Substitutions in a nanobody directed against a bacterial carrier domain

The target is a bacterial carrier domain-containing protein, of which the sequence studied here may represent a single domain. The site is a largely helical, acidic surface bordered by a loop.

Target sequence: MTQQDIFELIVANTREIMPGLDQHSFKPEDRLADLGANSIDRADIVMMTLEALSLRIPLVELANARNIGELSALLHAKCA

Starting nanobody (VHH): QVQLVESGGGLVQAGGSLTLSCVASGRDISDFQVGWFRQAPGKEREFVAAIRRGGGSTNYADSVKGRFTISRDDAKNTVYLQMNSLKPEETAVYYCAASLGLRLTSRAGVYSYWGQGTQVTVSS

Predicted starting complex, target first:
């Protein structure tokens, strides 16, 4: 699974949790909090993404990701 | 980066059957959940059926349950919609769509990749 695939997966999960974003054009620099995701929404999106990647890592290891693009890169590195 | 092409549409009499195919290219369909949607003239696009990655679970709109069957053949990079006992109100353009999301969904907004559609016309 490529980094771009992980980006698209995060977008799909975000739209599942936040239907108001169905028409939003996602970019790597988008931040979930800026798009209106509260802390519960963000945790749900991340947990759905980890499940799809079969990753079992603590959420604290993702704390360095500032936007969706950085989150995609961190998760991609963990899949290696 | 996956391209989807639907086929198998056409004119059929009410009570008849059709099989739609959705062929993927550029990437393996095995990575995706796949859904079928349809849009009749003057109506919003509606969910028809979806199948999970690996084929373990399916979901159907209530209006087609028991008459339509979604299936996948990942070796042929193809997803099928078998439509039986067709009704005139099922006249529509049928679209195949794909998502990398694991959770099986009926929401069109979650699907990132879409085909061009195939016309199904059911005459009385």
């Amino acid at each position: 699974m490529t980094q771009q695939d992980i980006f698209e997966l995060i977008v799909a999960n975000t739209r599942e949790i936040m239907p108001g974003l169905d028409q939003h054009s996602f970019k790597p620099e988008d931040r979930l909090a800026d798009l209106g995701a509260n802390s519960i929404d963000r945790a749900d999106i991340v947990m759905m993404t980890l499940e799809a990647l079969s990753l079992r890592i603590p959420l604290v290891e993702l704390a360095n990701a500032r936007n969706i693009g950085e989150l995609s890169a961190l998760l991609h590195a963990k899949c290696a | 980066q996956v391209q989807l092409v639907e086929s198998g549409g056409g004119l059929v009499q009410a009570g008849g059957s059709l099989t739609l195919s959705c062929v993927a290219s550029g990437r393996d369909i095995s990575d995706f959940q796949v859904g079928w949607f349809r849009q009749a003239p003057g109506k919003e696009r509606e969910f028809v059926a979806a199948i999970r990655r690996g084929g373990g679970s399916t979901n159907y709109a209530d209006s087609v349950k028991g008459r339509f069957t979604i299936s996948r053949d990942d070796a042929k990079n193809t997803v099928y919609l078998q439509m039986n006992s067709l009704k005139p109100e099922e006249t529509a353009v049928y679209y195949c769509a794909a998502s990398l999301g694991l959770r099986l969904t009926s929401r069109a907004g979650v699907y990132s990749y879409w085909g061009q559609g195939t016309q199904v016309t059911v005459s009385s």

All structures and binding outcomes described here come from computational prediction, not measurement. Residues are numbered sequentially along each chain, without an antibody numbering scheme.

The starting binder engages mainly through its third complementarity-determining region (CDR3), whose contacts extend from target Asp5, past Ala12 and Glu16, to Asp22, and across to Glu51 and Ala52. CDR1 adds a salt bridge to target Asp5. Each mutant is compared with the parent sequence, meaning the best design up to that point. Substitutions always refer to the binder.

After T105Y/G109D, the interface is plausibly less stable. In CDR3, Thr105 hydrogen-bonds to target Glu16 and Gly109 grazes target Arg15 and Asp22, but the mutant cannot be placed reliably. Tyrosine may be too bulky, or the new aspartate may be repelled by Asp22; the two effects cannot be separated. Neither substitution is kept.

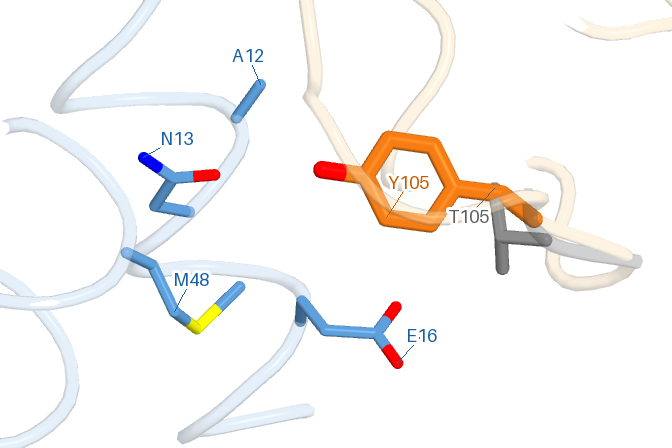
T105Y laid onto the parent pose near target Ala12, Asn13, Glu16 and Met48, with the old side chain gray, the new one orange and target residues blue. The close-ups each come from a single predicted structure, whose polar contacts are dashed; the description keeps to bonds found in a majority of the models.

Introducing G101V increases the predicted affinity. Gly101 in CDR3 only skims target Leu9, Ala12 and Asn13, whereas valine packs against Ala12, probably filling space that glycine leaves empty. The gain comes even though binder Arg103 loses its salt bridge to target Glu16 and its packing against Glu16 and Met48. G101V enters the parent sequence.

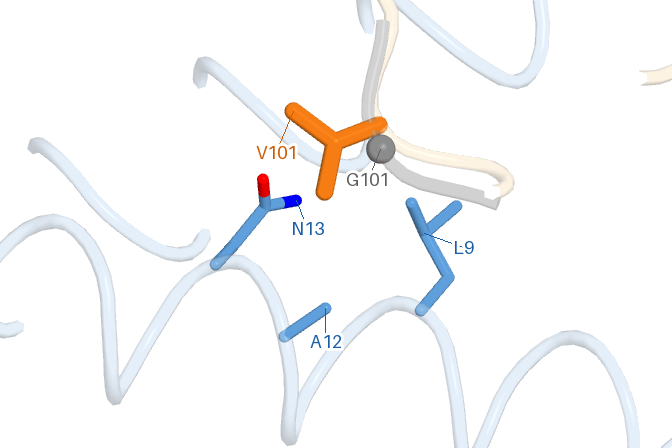
G101V with target Leu9, Ala12 and Asn13.

If L102W were made, binding would probably be severely compromised. Leu102 in CDR3 rests against target Glu51 and Ala52, and with tryptophan the model finds no convincing bound arrangement. The large, rigid indole may not fit a surface that accommodates leucine, which is retained.

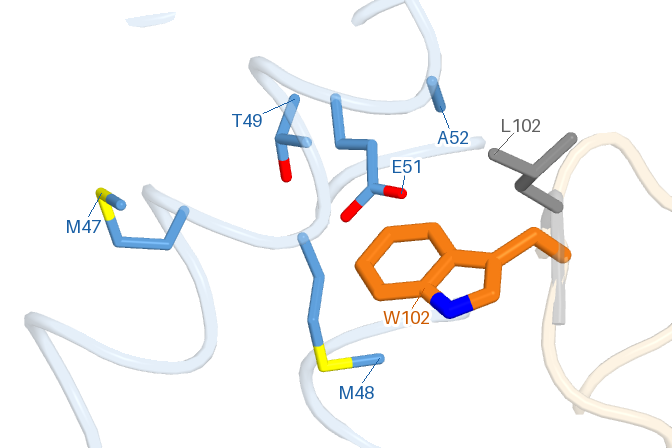
L102W with target Met47, Met48, Glu51 and Ala52.

Grafting R103I/Y113N onto the parent sequence is predicted to loosen its grip greatly. In the parent, Arg103 has no persistent contact and Tyr113, also in CDR3, lies at the edge of target Asp5 and Glu8. The mutant has no dependable pose. Losing a positive charge near an acidic surface could matter, as could losing the aromatic ring, and the pair is discarded without either being singled out.

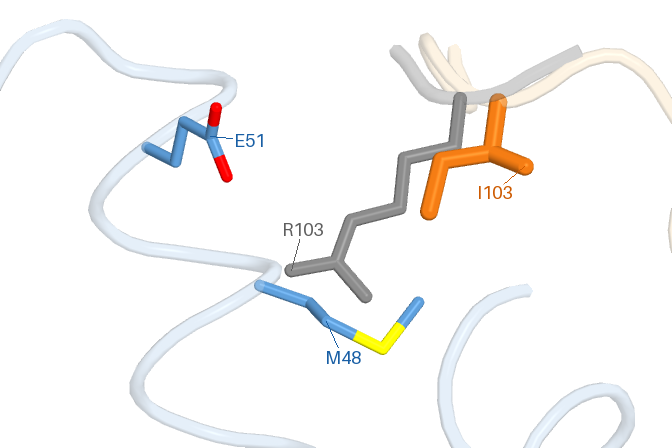
R103I with target Met48 and Glu51.

With I29V, predicted binding stays about the same. Neither isoleucine nor valine at this CDR1 position makes lasting contact with the target, so removing one methyl group appears to matter little. The parent sequence is unchanged.

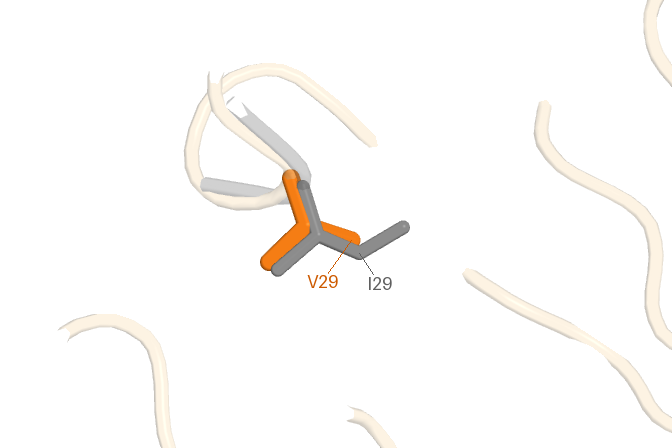
I29V, with no target residue close enough to be drawn.

The interface after R27A is plausibly much less stable. Arg27 supplies the CDR1 salt bridge to target Asp5, and the alanine mutant cannot be positioned with confidence. Alanine has neither the reach nor the charge to pair with a carboxylate, which suggests that arginine secures this end of the interface. Arg27 stays.

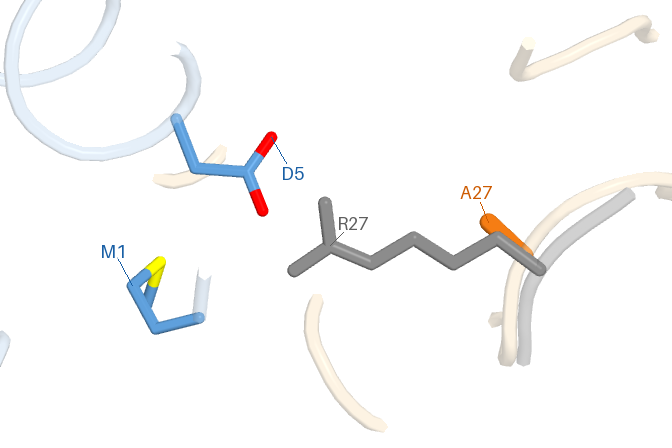
R27A laid onto the parent pose beside target Met1 and Asp5.

Introducing I29V/G109A greatly increases the predicted affinity. Val29 again makes no lasting contact. Where Gly109 only brushes the target, however, Ala109 forms a backbone hydrogen bond to target Arg15 and packs against Asp22. Since I29V alone has little effect on the same parent, G109A is the likely source of the gain. Its methyl group may both fill a small gap and restrict the flexible backbone. Both substitutions are carried forward.

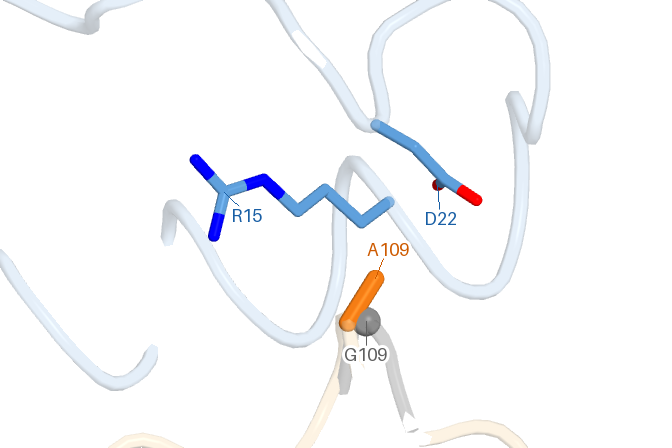
G109A with target Arg15 and Asp22.

If S112K/Y113F were made, binding would probably be compromised. Lys112 packs against target Glu8, which serine hardly reaches, but Phe113 gives up tyrosine's slight contact with target Asp5 and Glu8. Binder Leu100 also loses its packing on target Leu9. The missing hydroxyl or a shift of CDR3 around the longer lysine could be responsible. Neither substitution is adopted.

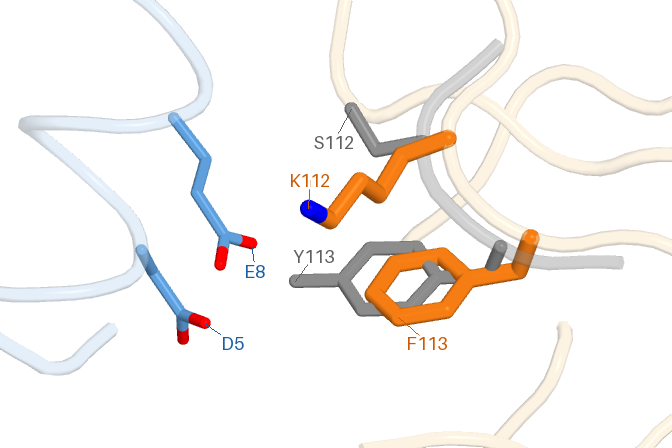
S112K/Y113F with target Asp5 and Glu8.

Grafting L100R onto the parent sequence loosens its modelled grip. Leu100 in CDR3 lies against target Met1, Asp5 and Leu9. With arginine the binder adopts a different pose, in which the new side chain packs on target Met47 and Glu51 and forms a salt bridge with the latter. That ion pair apparently does not make up for the original, largely hydrophobic fit, and leucine remains.

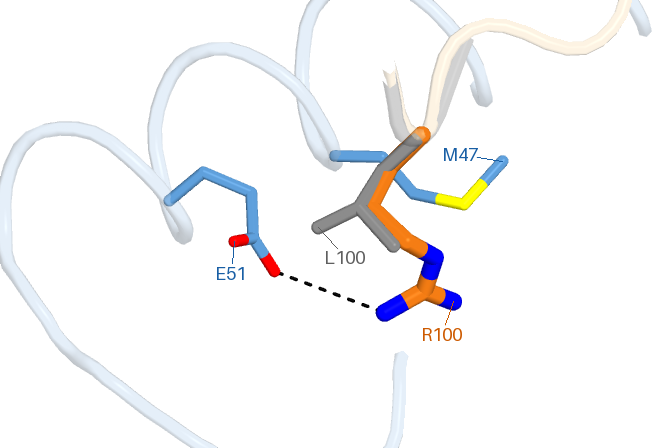
L100R with target Met47 and Glu51, the parent binder laid onto the new pose.

With L102T, predicted binding falls sharply. Threonine only grazes target Ala52, whereas leucine packs against both Glu51 and Ala52. It is probably too short and polar to cover this patch. Together with the tryptophan result, this points to a preference for a medium-sized aliphatic side chain, and Leu102 is kept.

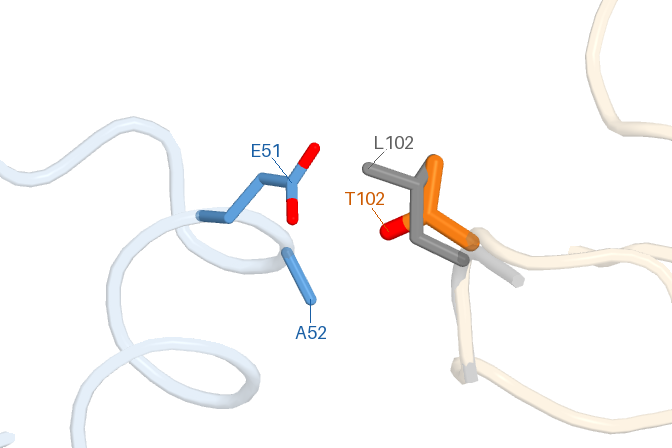
L102T with target Glu51 and Ala52.

After L100Q, the interface is plausibly far less stable. Glutamine abandons leucine's contacts with target Met1, Asp5 and Leu9 and makes only glancing contact with Met47 and Glu51. Binder Thr105 also loses its hydrogen bond to target Glu16, and binder Val110 its packing on target Ala12. Both polar replacements thus leave the original patch, and glutamine may fare worse because it lacks arginine's compensating salt bridge. The mutant is set aside.

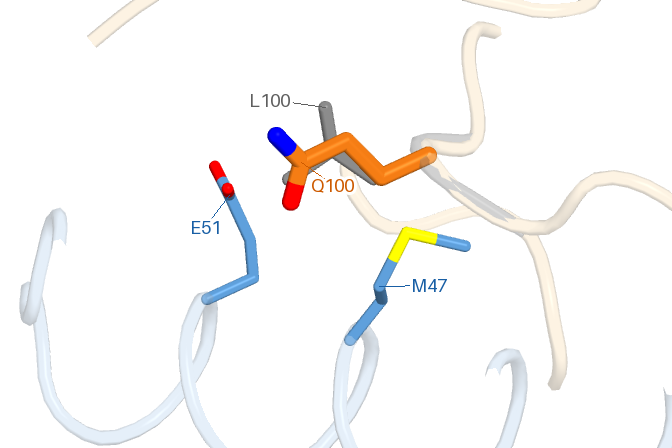
L100Q with target Met47 and Glu51, the parent binder laid onto the new pose.

Introducing R27G/Y113N greatly decreases the predicted affinity. Gly27 cannot form the salt bridge to target Asp5, and Asn113 loses tyrosine's marginal contact with target Asp5 and Glu8. The R27A result suggests that removing arginine could be enough to explain the decline, although Y113N may contribute. The parent sequence stands.

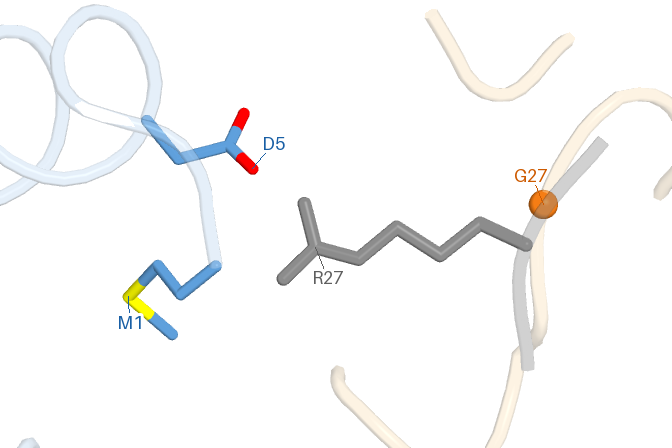
R27G with target Met1 and Asp5.

If R53W were made, binding would probably be badly compromised. Arg53 in CDR2 hydrogen-bonds to the backbone of target Ala52, while tryptophan finds no stable contact. Elsewhere, binder Tyr113 gains a hydrogen bond to target Asp5 and binder Thr105 loses its bond to target Glu16. A long, flexible donor seems better able to reach the backbone than a rigid ring, and Arg53 is retained.

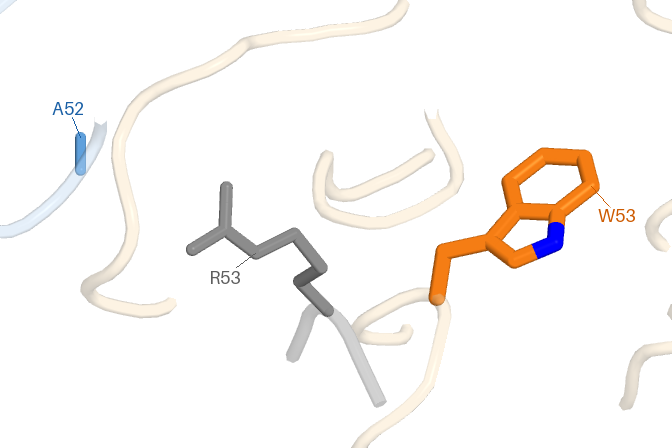
R53W with target Ala52.

Grafting R107Y onto the parent sequence is expected to weaken its grip substantially. Arg107 in CDR3 hydrogen-bonds to the backbone of target Arg15, packs on Pro19 and forms a salt bridge with Asp22. The tyrosine mutant yields no trustworthy pose. A ring could in principle pack on proline, but it cannot supply the positive charge. The substitution is dropped.

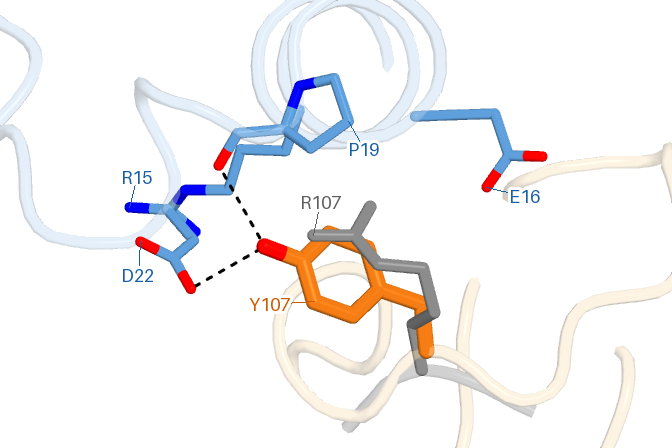
R107Y with target Arg15, Glu16, Pro19 and Asp22.

With R107S, predicted binding also drops steeply, and again no reliable complex emerges. Serine is probably too short to reproduce any of arginine's contacts. Since neither a large nor a small neutral residue serves, the position appears to need reach and charge together. Arg107 remains.

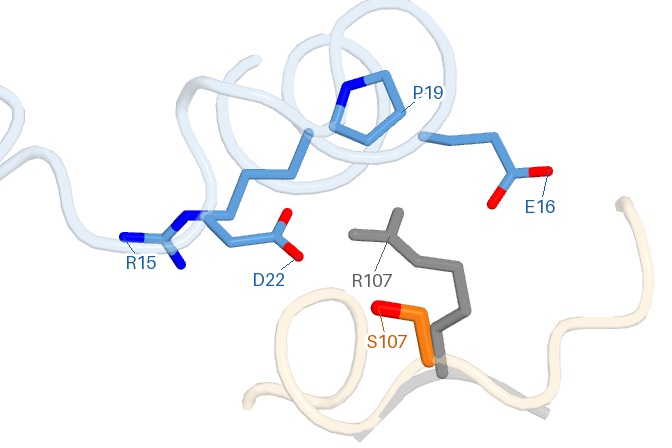
R107S with target Arg15, Glu16, Pro19 and Asp22.

The interface after S99D is plausibly much less stable. Ser99 in CDR3 lightly touches target Ala12, whereas aspartate makes no sustained contact, although binder Val110 gains packing on target Arg15. These small changes do not explain so large a loss; repulsion from the acidic surface or a disturbed loop conformation is possible. Serine is kept.

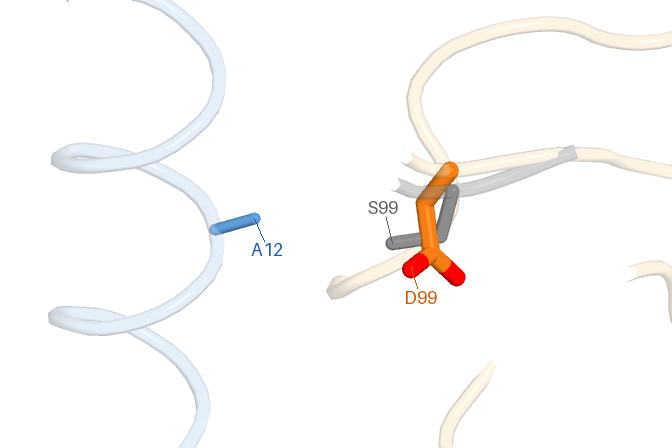
S99D with target Ala12.

Introducing D28P leaves the predicted affinity essentially unchanged. This CDR1 position makes no persistent target contact with either residue, and it appears to tolerate both the loss of charge and the constrained backbone of proline. The substitution is not carried forward.

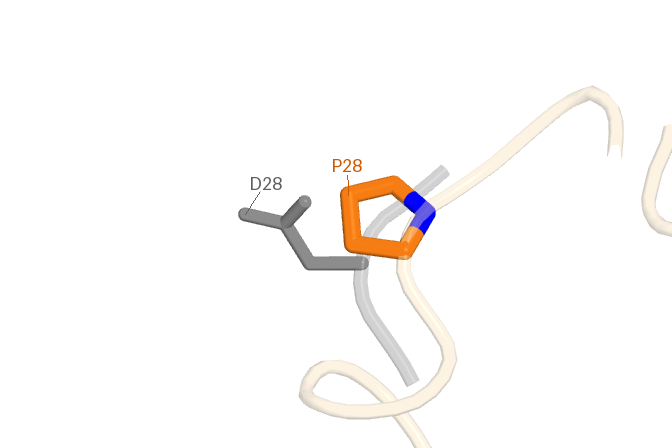
D28P, with no target residue close enough to be drawn.

If F32Y were made, binding would probably be greatly improved. Neither aromatic residue at this CDR1 position holds a contact with the target, so the effect appears indirect. Binder Arg27 now packs on target Met1, and binder Tyr113 hydrogen-bonds to target Asp5 and packs on Glu8, while the bond between binder Thr105 and target Glu16 is lost. The added hydroxyl may adjust how the loops sit, although the contacts do not show how. F32Y is adopted.

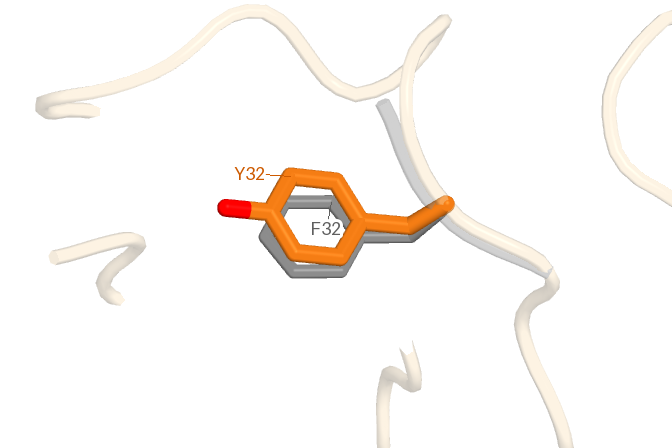
F32Y, with no target residue close enough to be drawn.

The best design overall carries I29V/F32Y/G101V/G109A. It is predicted to bind far better than the starting nanobody, and its interface is modelled with confidence.

Final sequence: QVQLVESGGGLVQAGGSLTLSCVASGRDVSDYQVGWFRQAPGKEREFVAAIRRGGGSTNYADSVKGRFTISRDDAKNTVYLQMNSLKPEETAVYYCAASLVLRLTSRAAVYSYWGQGTQVTVSS

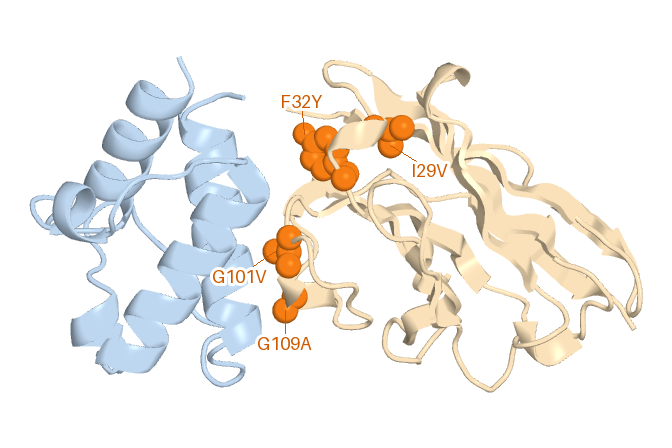
The final complex, with the target pale blue, the binder pale orange and side chains that differ from the start as orange spheres.

For this target, the predictions favor a closely fitting aliphatic stretch in CDR3. Binder Leu100 covers target Met1, Asp5 and Leu9, Val101 sits against Ala12 and Asn13, Leu102 meets Glu51 and Ala52, and Val110 packs on Ala12 and Glu16. Small additions are favored where glycine leaves room, namely valine at binder position 101 and alanine at 109, the latter beside target Arg15 and Asp22.

Around this stretch, the predictions favor arginines. In the final model, binder Arg107 pairs with target Glu16 and Asp22 while contacting Pro19 and the Arg15 backbone. Binder Arg27 is favored near target Met1 and Asp5, as is binder Arg53 near the backbone of target Ala52. Binder Arg103 again forms a salt bridge with target Glu16, and binder Tyr113 engages target Asp5 and Glu8, although neither position is tested alone. Tyrosine is preferred to phenylalanine at binder position 32, apparently through its effect on other residues.

The predictions argue against polar side chains at binder position 100, much bulkier or smaller polar ones at 102, aspartate at 99, and replacing the arginines at 27, 53 or 107 with neutral residues. A new salt bridge is not by itself a predicted gain, particularly when it comes at the cost of existing hydrophobic packing.